Scientist: The target is an SRPBCC family protein from Nitriliruptor sp.: MPTVSSSIEIAAPEEPVWDLESDPRRYPEWVVATDRMLDVPSDALRHGATYREYGGVAPFKSESEWLVTVFEPHRRQVHLGDDGTVELELTIEIEPIDGGSRLTHTLEARPRGLLGALLRLMWPLIVSRRLQRSNDQTVANAKRLVESGST

The starting design is an 80-residue minibinder: GEKKEELEDIIENILIVLIMEAFLRIVHDKMVDKLLSRLGGKDGGDEELQEYIELMESEKSKIDKMKESLNEDIEKYDQQ

The predicted pose of the binder on its target:
């Protein structure tokens, strides 16, 4: 299955990292693949929460629906997304380390249908590179926000 | 530099969308031919054909949205 993963060390405890990850209203500020929220809960995320956003990696922009299926405070979240062409599984993991935390975003893509089949053929050369860059920049943005105290 | 890399990405994205649109058109033509030959033009064919039309309209709508996003990127690049 197509998968990208990005990790970064953040000079902060797990809690501010977790708080940033759990607030979808702020996703457009730092998640490269989130251009804007369409439907967002008024509260922080919890197990079973849903949200809708517009985004993606150019040129593959779309509206997507997301469901939080795992929510282990300060450690791990899993979000399942679907835009009608690609099912997405985003795993967010936070691990304590000496001097801070390690944040990992792992994104698995499950393309389906006619356009999904074409995306799967294009994965090795184009799509994976685009997703990896987006994912790398996203965790770097999270580090910047948390370390600046903007959480 | 950075502006050159941005232009290269935009050009590549245009090509990607054109390839996807061409692929969808080829699949559409082949599937319509198959459906018409299977159904023989008699009773019961309208529902299957309608389901197929709705599927293809949905796929085309996704391509149209990608084109809109590309136009926005081109406009931003031109305004730099």
């Amino acid at each position: 299955m197509p998968t990208v993963s990005s990790s970064i060390e953040i000079a902060a405890p797990e809690e501010p990292v977790w708080d940033l990850e759990s607030d979808p209203r702020r996703y457009p500020e730092w998640v490269v693949a989130t251009d804007r929220m369409l439907d967002v809960p008024s509260d922080a995320l919890r197990h079973g929460a849903t949200y809708r956003e517009y985004g993606g990696v150019a040129p593959f922009k779309s509206e997507s629906e997301w469901l939080v299926t795992v929510f282990e405070p300060h450690r791990r979240q899993v979000h399942l997304g679907d835009d009608g062409t690609v099912e997405l599984e985003l795993t967010i993991e936070i691990e304590p380390i000496d001097g801070g935390s390690r944040l990992t975003h792992t994104l698995e893509a499950r393309p389906r249908g006619l356009l999904g089949a074409l995306l799967r053929l294009m994965w090795p050369l184009i799509v994976s590179r685009r997703l990896q860059r987006s994912n790398d920049q996203t965790v770097a943005n999270a580090k910047r926000l948390v370390e600046s105290g903007s959480t | 530099g950075e502006k050159k890399e941005e232009l290269e990405d935009i050009i590549e994205n245009i090509l990607i969308v054109l390839i996807m649109e061409a692929f969808l058109r080829i699949v559409h033509d082949k599937m319509v031919d198959k459906l018409l030959s299977r159904l023989g033009g008699k009773d019961g064919g309208d529902e299957e054909l309608q389901e197929y039309i709705e599927l293809m309209e949905s796929e085309k709508s996704k391509i149209d949205k990608m084109k809109e996003s590309l136009n926005e990127d081109i406009e931003k690049y031109d305004q730099q």

How does it sit?

Colleague: Nothing here has been assayed; the structures and all effects on binding are a model's predictions. Two binder helices lie against the target. On the first, Ile16, Val17, Met20, Phe23 and Val27 cover a hydrophobic surface that includes the target's loop residues Pro59 and Phe60 and its helical Leu114, Leu115 and Leu118. The binder's Asp9, Glu12 and Asn13 make polar contacts with target arginines. On the second helix, Glu59, Lys62 and Ile63 meet the target's Leu115, while Met66 rests on its Phe60 and Ser69 on its Lys61.

Scientist: What happens with methionine 31 to leucine, in the binder's first helix?

Colleague: The prediction puts it level with the parent, the best design so far, so it isn't kept. Neither side chain has a steady target contact. Elsewhere, the binder's Leu24 and Met56 reach the target's Leu114 and Glu12 loses its salt bridge to the target's Arg129, with no net effect.

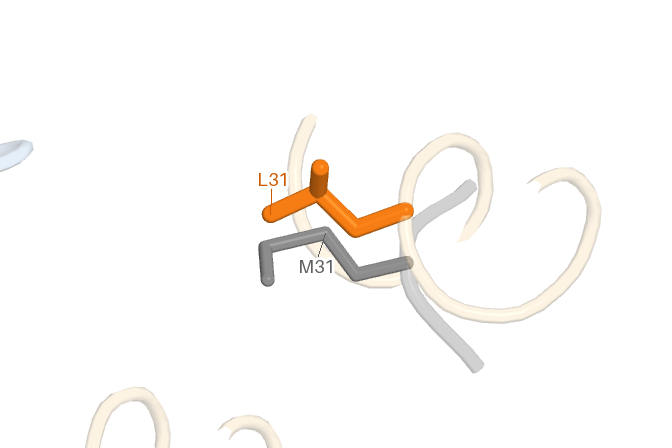
Methionine 31 to leucine, with the old side chain gray and the new one orange; target residues, blue in these close-ups, are too distant to appear here. Each close-up shows one of several predicted models, with close polar atoms joined by dashes; the text follows the consensus of the predictions, so the two can differ.

Scientist: And isoleucine 16 to alanine?

Colleague: That comes out behind, and the model can't place the binder with confidence. Ile16 nestles among the target's Pro59, Phe60, Met122 and Ile126. Alanine's lone methyl group probably leaves that hydrophobic space underfilled.

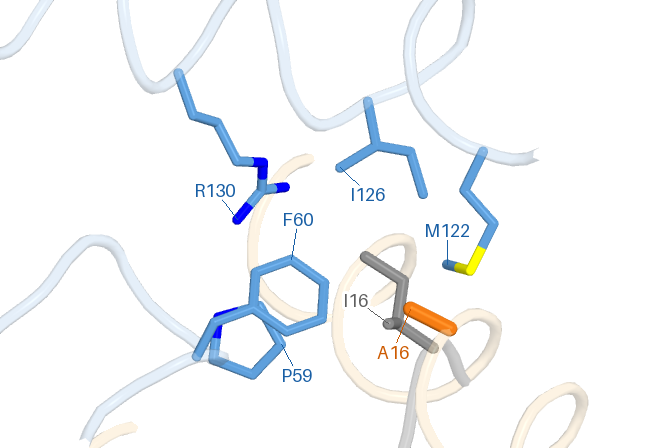
Isoleucine 16 to alanine, with target Pro59, Phe60, Met122, Ile126 and Arg130.

Scientist: How about isoleucine 11 to leucine?

Colleague: It ties with the parent, which stays. Neither residue holds a contact with the target, so rearranging the side chain's branching seems to matter little.

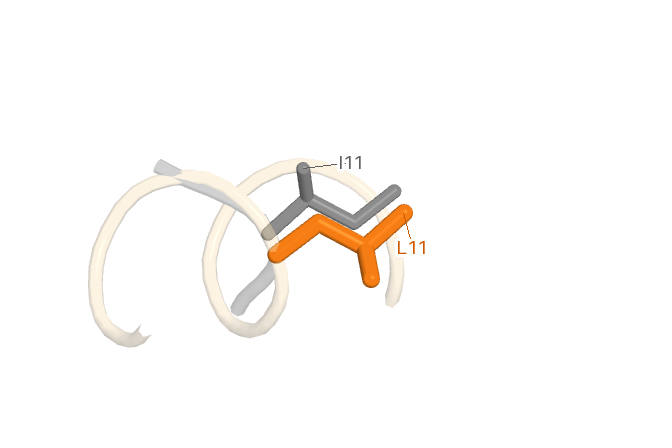
Isoleucine 11 to leucine, with no target residue near enough to draw.

Scientist: In the second helix, what does isoleucine 63 to tryptophan do?

Colleague: The variant falls behind in the prediction. Ile63 leans on the target's Leu115, but with tryptophan no reliable binding arrangement emerges. The large double ring may not fit there.

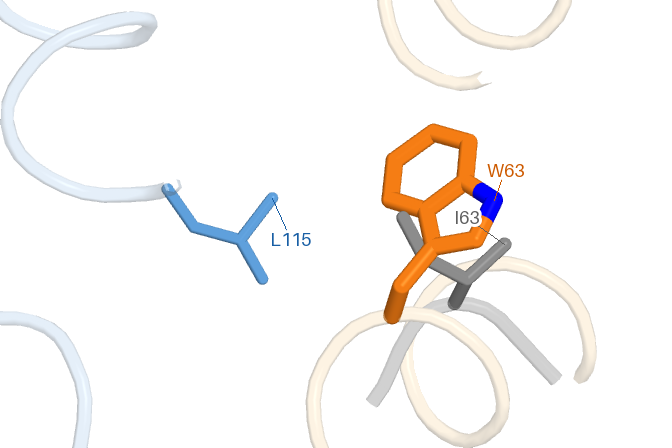
Isoleucine 63 to tryptophan, with target Leu115.

Scientist: What about phenylalanine 23 to isoleucine?

Colleague: This comes out ahead and becomes the parent. Both side chains touch the target's Leu118, so the contact changes lie elsewhere. The binder's Met20 gains the target's Met122, Leu24 gains Leu114, and Lys65 forms a salt bridge with Glu63, while the binder's Ile63 leaves Leu115. A more compact residue may let the first helix settle better against the target.

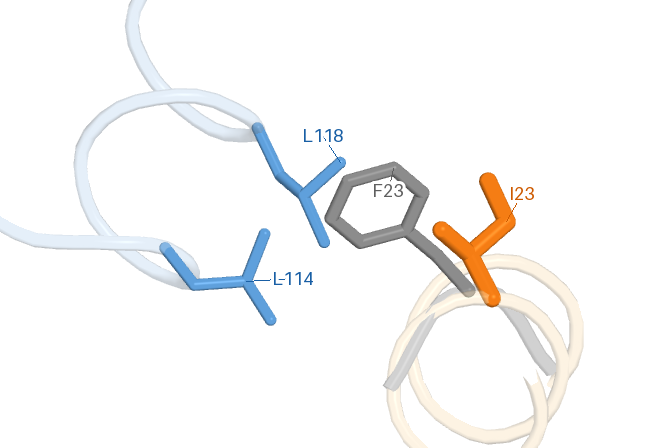
Phenylalanine 23 to isoleucine, with target Leu114 and Leu118.

Scientist: Next door, leucine 24 to phenylalanine?

Colleague: It lands behind the new parent. Leu24 touches both Leu114 and Leu118 on the target, whereas phenylalanine keeps only Leu114. The binder's Ile63 regains Leu115, but that isn't enough. A flat ring seems to fit these leucines less well than a branched chain.

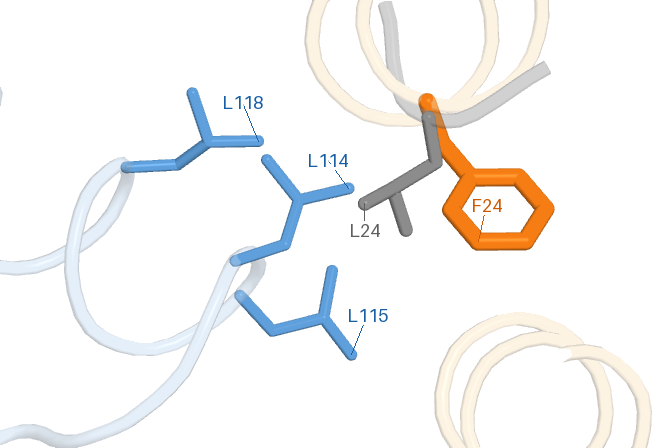
Leucine 24 to phenylalanine, with target Leu114, Leu115 and Leu118.

Scientist: Does alanine 22 to valine change anything?

Colleague: The prediction is essentially unchanged, and alanine stays. This first-helix position has no lasting target contact with either residue, so the extra carbons apparently have nothing there to cover.

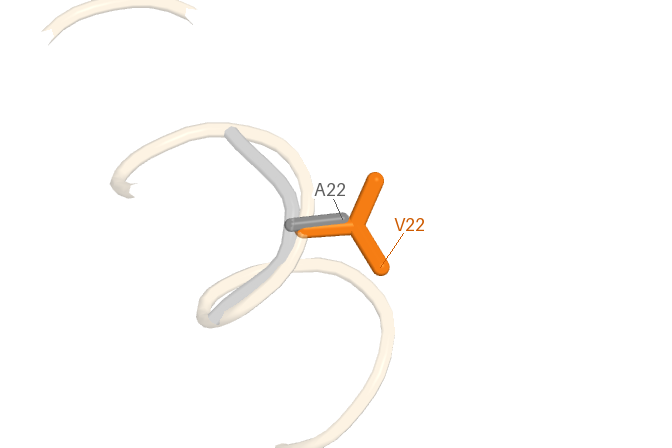
Alanine 22 to valine, with no target residue within drawing range.

Scientist: How does lysine 65 to isoleucine fare, in the second helix?

Colleague: It comes out far ahead and is carried forward alongside Ile23. Lysine's salt bridge to the target's Glu63 goes, and isoleucine only grazes the target's Tyr54, Lys61 and Ser62. The binder's Glu59 gains a hydrogen bond to the backbone of Leu114, and Lys62 settles against Gly84 while losing its hydrogen bond to Thr85. The binder's Asp9 also parts from Arg133, and Ile16 from Met122.

Those contacts don't readily explain so large a gain. The second helix may seat better, and an exposed salt bridge can be worth little, since water already satisfies both charges.

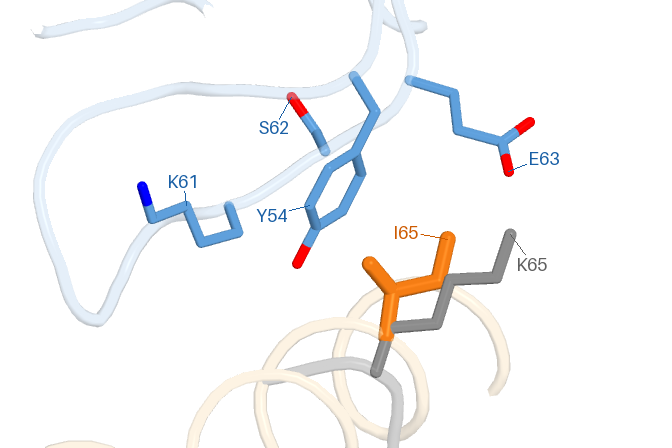
Lysine 65 to isoleucine, with target Tyr54, Lys61, Ser62 and Glu63.

Scientist: What comes of methionine 20 to proline?

Colleague: That drops far behind, with no dependable placement on the target. In the parent, Met20 spans the target's Phe60, Leu118 and Met122. Proline lacks that reach and has no backbone amide hydrogen to sustain the helix, so it probably damages both packing and shape.

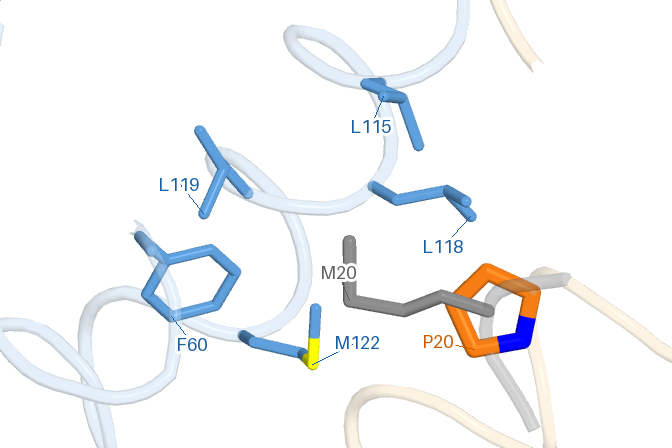
Methionine 20 to proline, with target Phe60, Leu115, Leu118, Leu119 and Met122.

Scientist: And methionine 66 to arginine?

Colleague: The prediction leaves this far behind too, and the binder's position becomes uncertain. Met66 lies against the ring of the target's Phe60. Arginine would bring a charge into that hydrophobic contact, where shedding its water is likely to be costly.

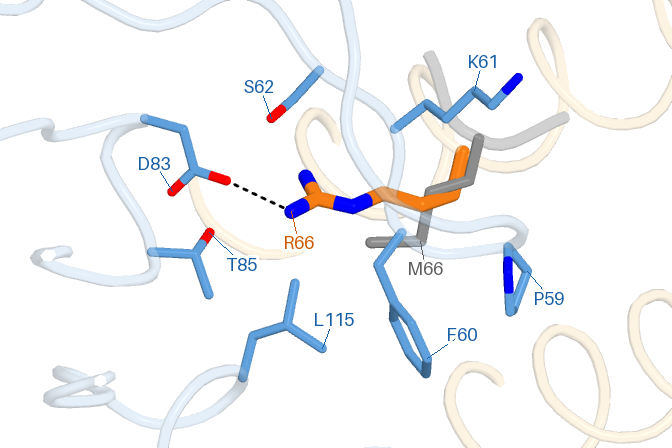
Methionine 66 to arginine, with target Pro59, Phe60, Lys61, Ser62, Asp83, Thr85 and Leu115.

Scientist: Back at position 23, what about isoleucine 23 to threonine?

Colleague: The two finish about even, so isoleucine remains. Threonine still touches the target's Leu118, and the binder's Met20 picks up Leu115. Both residues branch close to the backbone and are smaller than the original phenylalanine, which suggests that compact shape matters more here than being wholly hydrophobic.

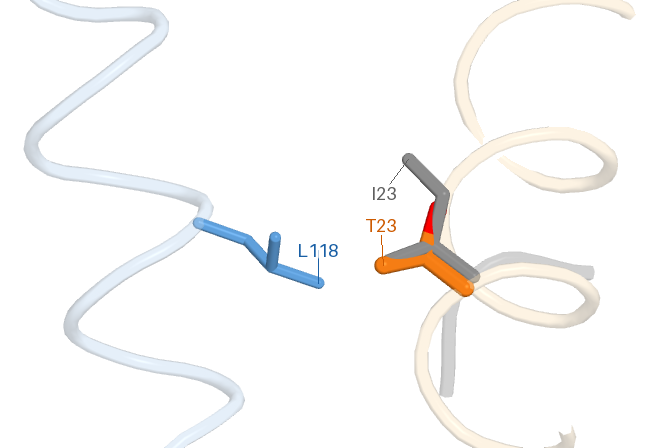
Isoleucine 23 to threonine, with target Leu118.

Scientist: What does glutamate 59 to phenylalanine give?

Colleague: A variant far behind the parent. The binder's Glu59 hydrogen bonds to the backbone of the target's Leu114 and Leu115. Phenylalanine touches both leucines but can't make those bonds, and the binder's Lys62 loses Gly84. Exposed backbone amides near the start of a helix suit a carboxylate, so the ring probably covers polar groups without satisfying them.

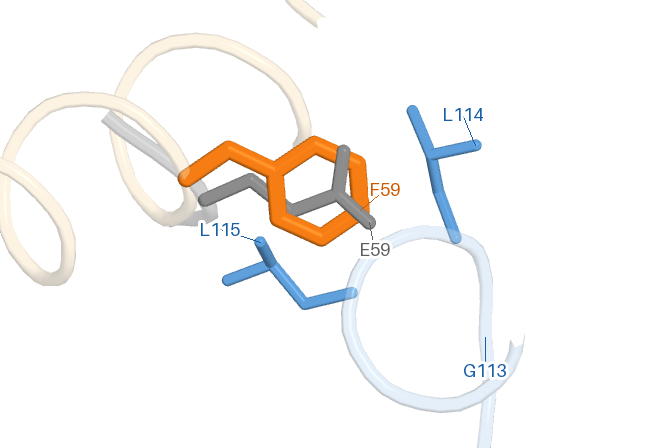
Glutamate 59 to phenylalanine, with target Gly113, Leu114 and Leu115.

Scientist: How does asparagine 13 to serine compare?

Colleague: It comes out behind. Like asparagine, serine touches the target's Pro59 and hydrogen bonds to Arg130. The binder's Asp9 even gains bonds to Arg130 and Arg133, and Ile16 regains Met122. But on the second helix, Glu59 loses both backbone hydrogen bonds and Lys62 leaves the target's Thr85. The shorter side chain may shift the binder at that helix's expense.

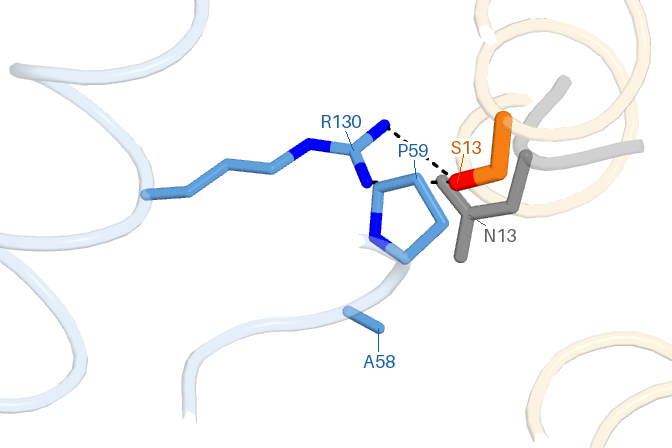
Asparagine 13 to serine, with target Ala58, Pro59 and Arg130.

Scientist: And serine 69 to leucine?

Colleague: The model puts it far behind. Either residue rests on the target's Lys61, and the binder's Met20 adds Leu115, so the contacts don't account for the drop. Leucine might be too bulky or too hydrophobic beside that lysine.

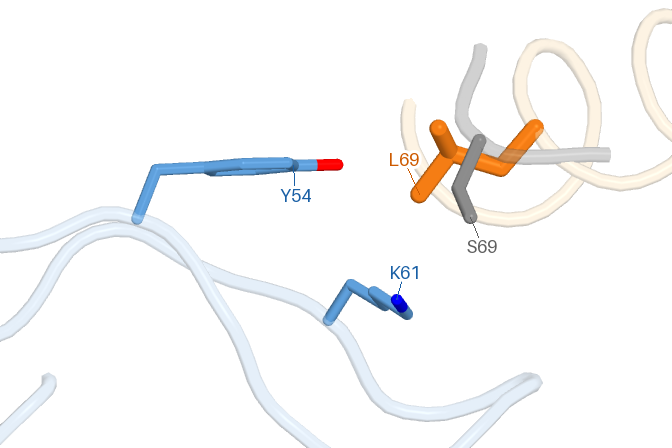
Serine 69 to leucine, with target Tyr54 and Lys61.

Scientist: Further along that helix, glutamate 72 to methionine?

Colleague: Neither ahead nor behind, so the parent stands. Glutamate just brushes the target's Arg36 and Tyr54, and methionine brushes only Tyr54. The binder's His28 also reaches the target's Leu114. Position 72 seems too peripheral for its charge to count for much.

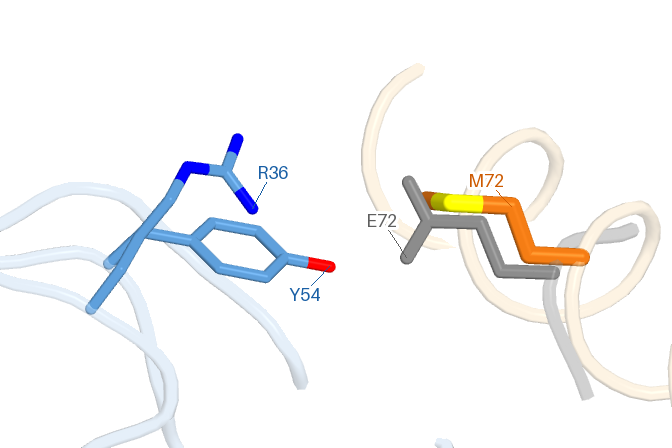
Glutamate 72 to methionine, with target Arg36 and Tyr54.

Scientist: What about glutamine 50 to lysine?

Colleague: The prediction hardly moves, and glutamine is retained. Neither residue engages the target from this part of the second helix, so the added charge presumably stays in water.

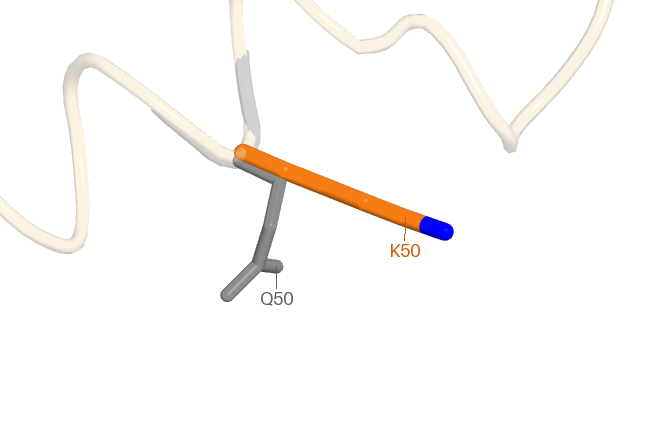
Glutamine 50 to lysine, with no target residue close enough to show.

Scientist: And isoleucine 16 to valine?

Colleague: Valine comes out behind. In the parent, Ile16 touches the target's Pro59, Phe60 and Ile126. Valine keeps Phe60 and finds Met122 but loses the other two. Together with alanine's result, this suggests the position needs isoleucine's full reach.

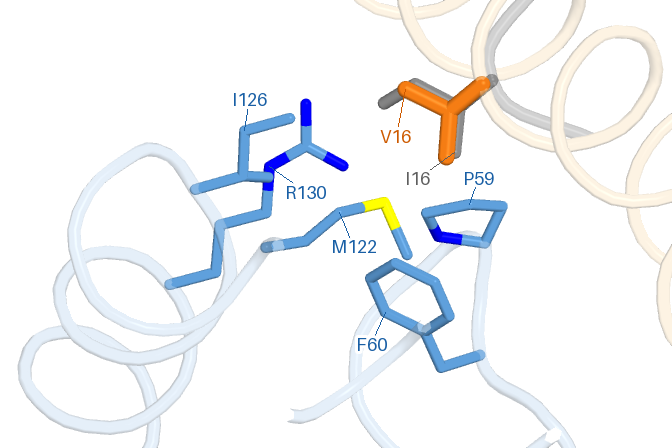
Isoleucine 16 to valine, with target Pro59, Phe60, Met122, Ile126 and Arg130.

Scientist: Which design is best overall?

Colleague: The one with two replacements, phenylalanine 23 to isoleucine and lysine 65 to isoleucine. It comes out far ahead of the start, with a confidently predicted interface.

Its sequence is: GEKKEELEDIIENILIVLIMEAILRIVHDKMVDKLLSRLGGKDGGDEELQEYIELMESEKSKIDIMKESLNEDIEKYDQQ

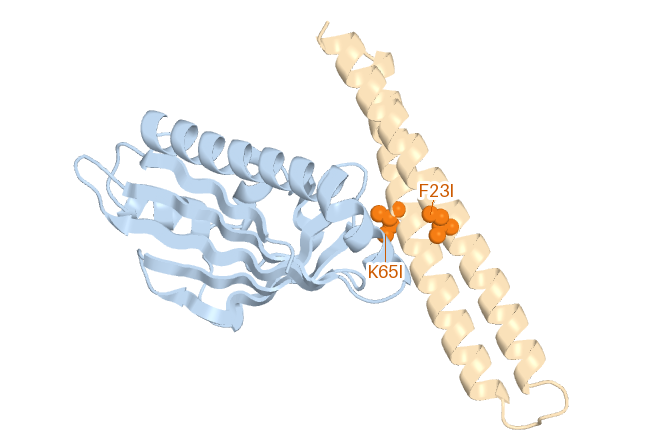
The whole final complex, with the target pale blue, the binder pale orange and the side chains of Ile23 and Ile65 as orange spheres.

Scientist: So what does this target want from a binder?

Colleague: The predictions favor a well-fitted hydrophobic core. The binder's Ile16, Met20 and Met66 surround the target's Phe60, and Leu24 lies against its Leu114, Leu115 and Leu118. Position 23 does well with compact isoleucine or threonine. The binder's Val17, Val27 and Leu70 add packing, though no variant tests them.

Around that core, they favor particular polar residues: Glu59 to bond with the backbone of the target's Leu114 and Leu115, Asn13 beside its Arg130, and small Ser69 against its Lys61. At binder position 65, isoleucine is strongly preferred to lysine despite the lost salt bridge.

They argue against shrinking positions 13 or 16, proline at 20, arginine at 66, leucine at 69, and aromatic rings at 23, 24, 59 or 63. The replacements at 11, 22, 31, 50 and 72, which have little or no target contact, make no clear difference to predicted binding.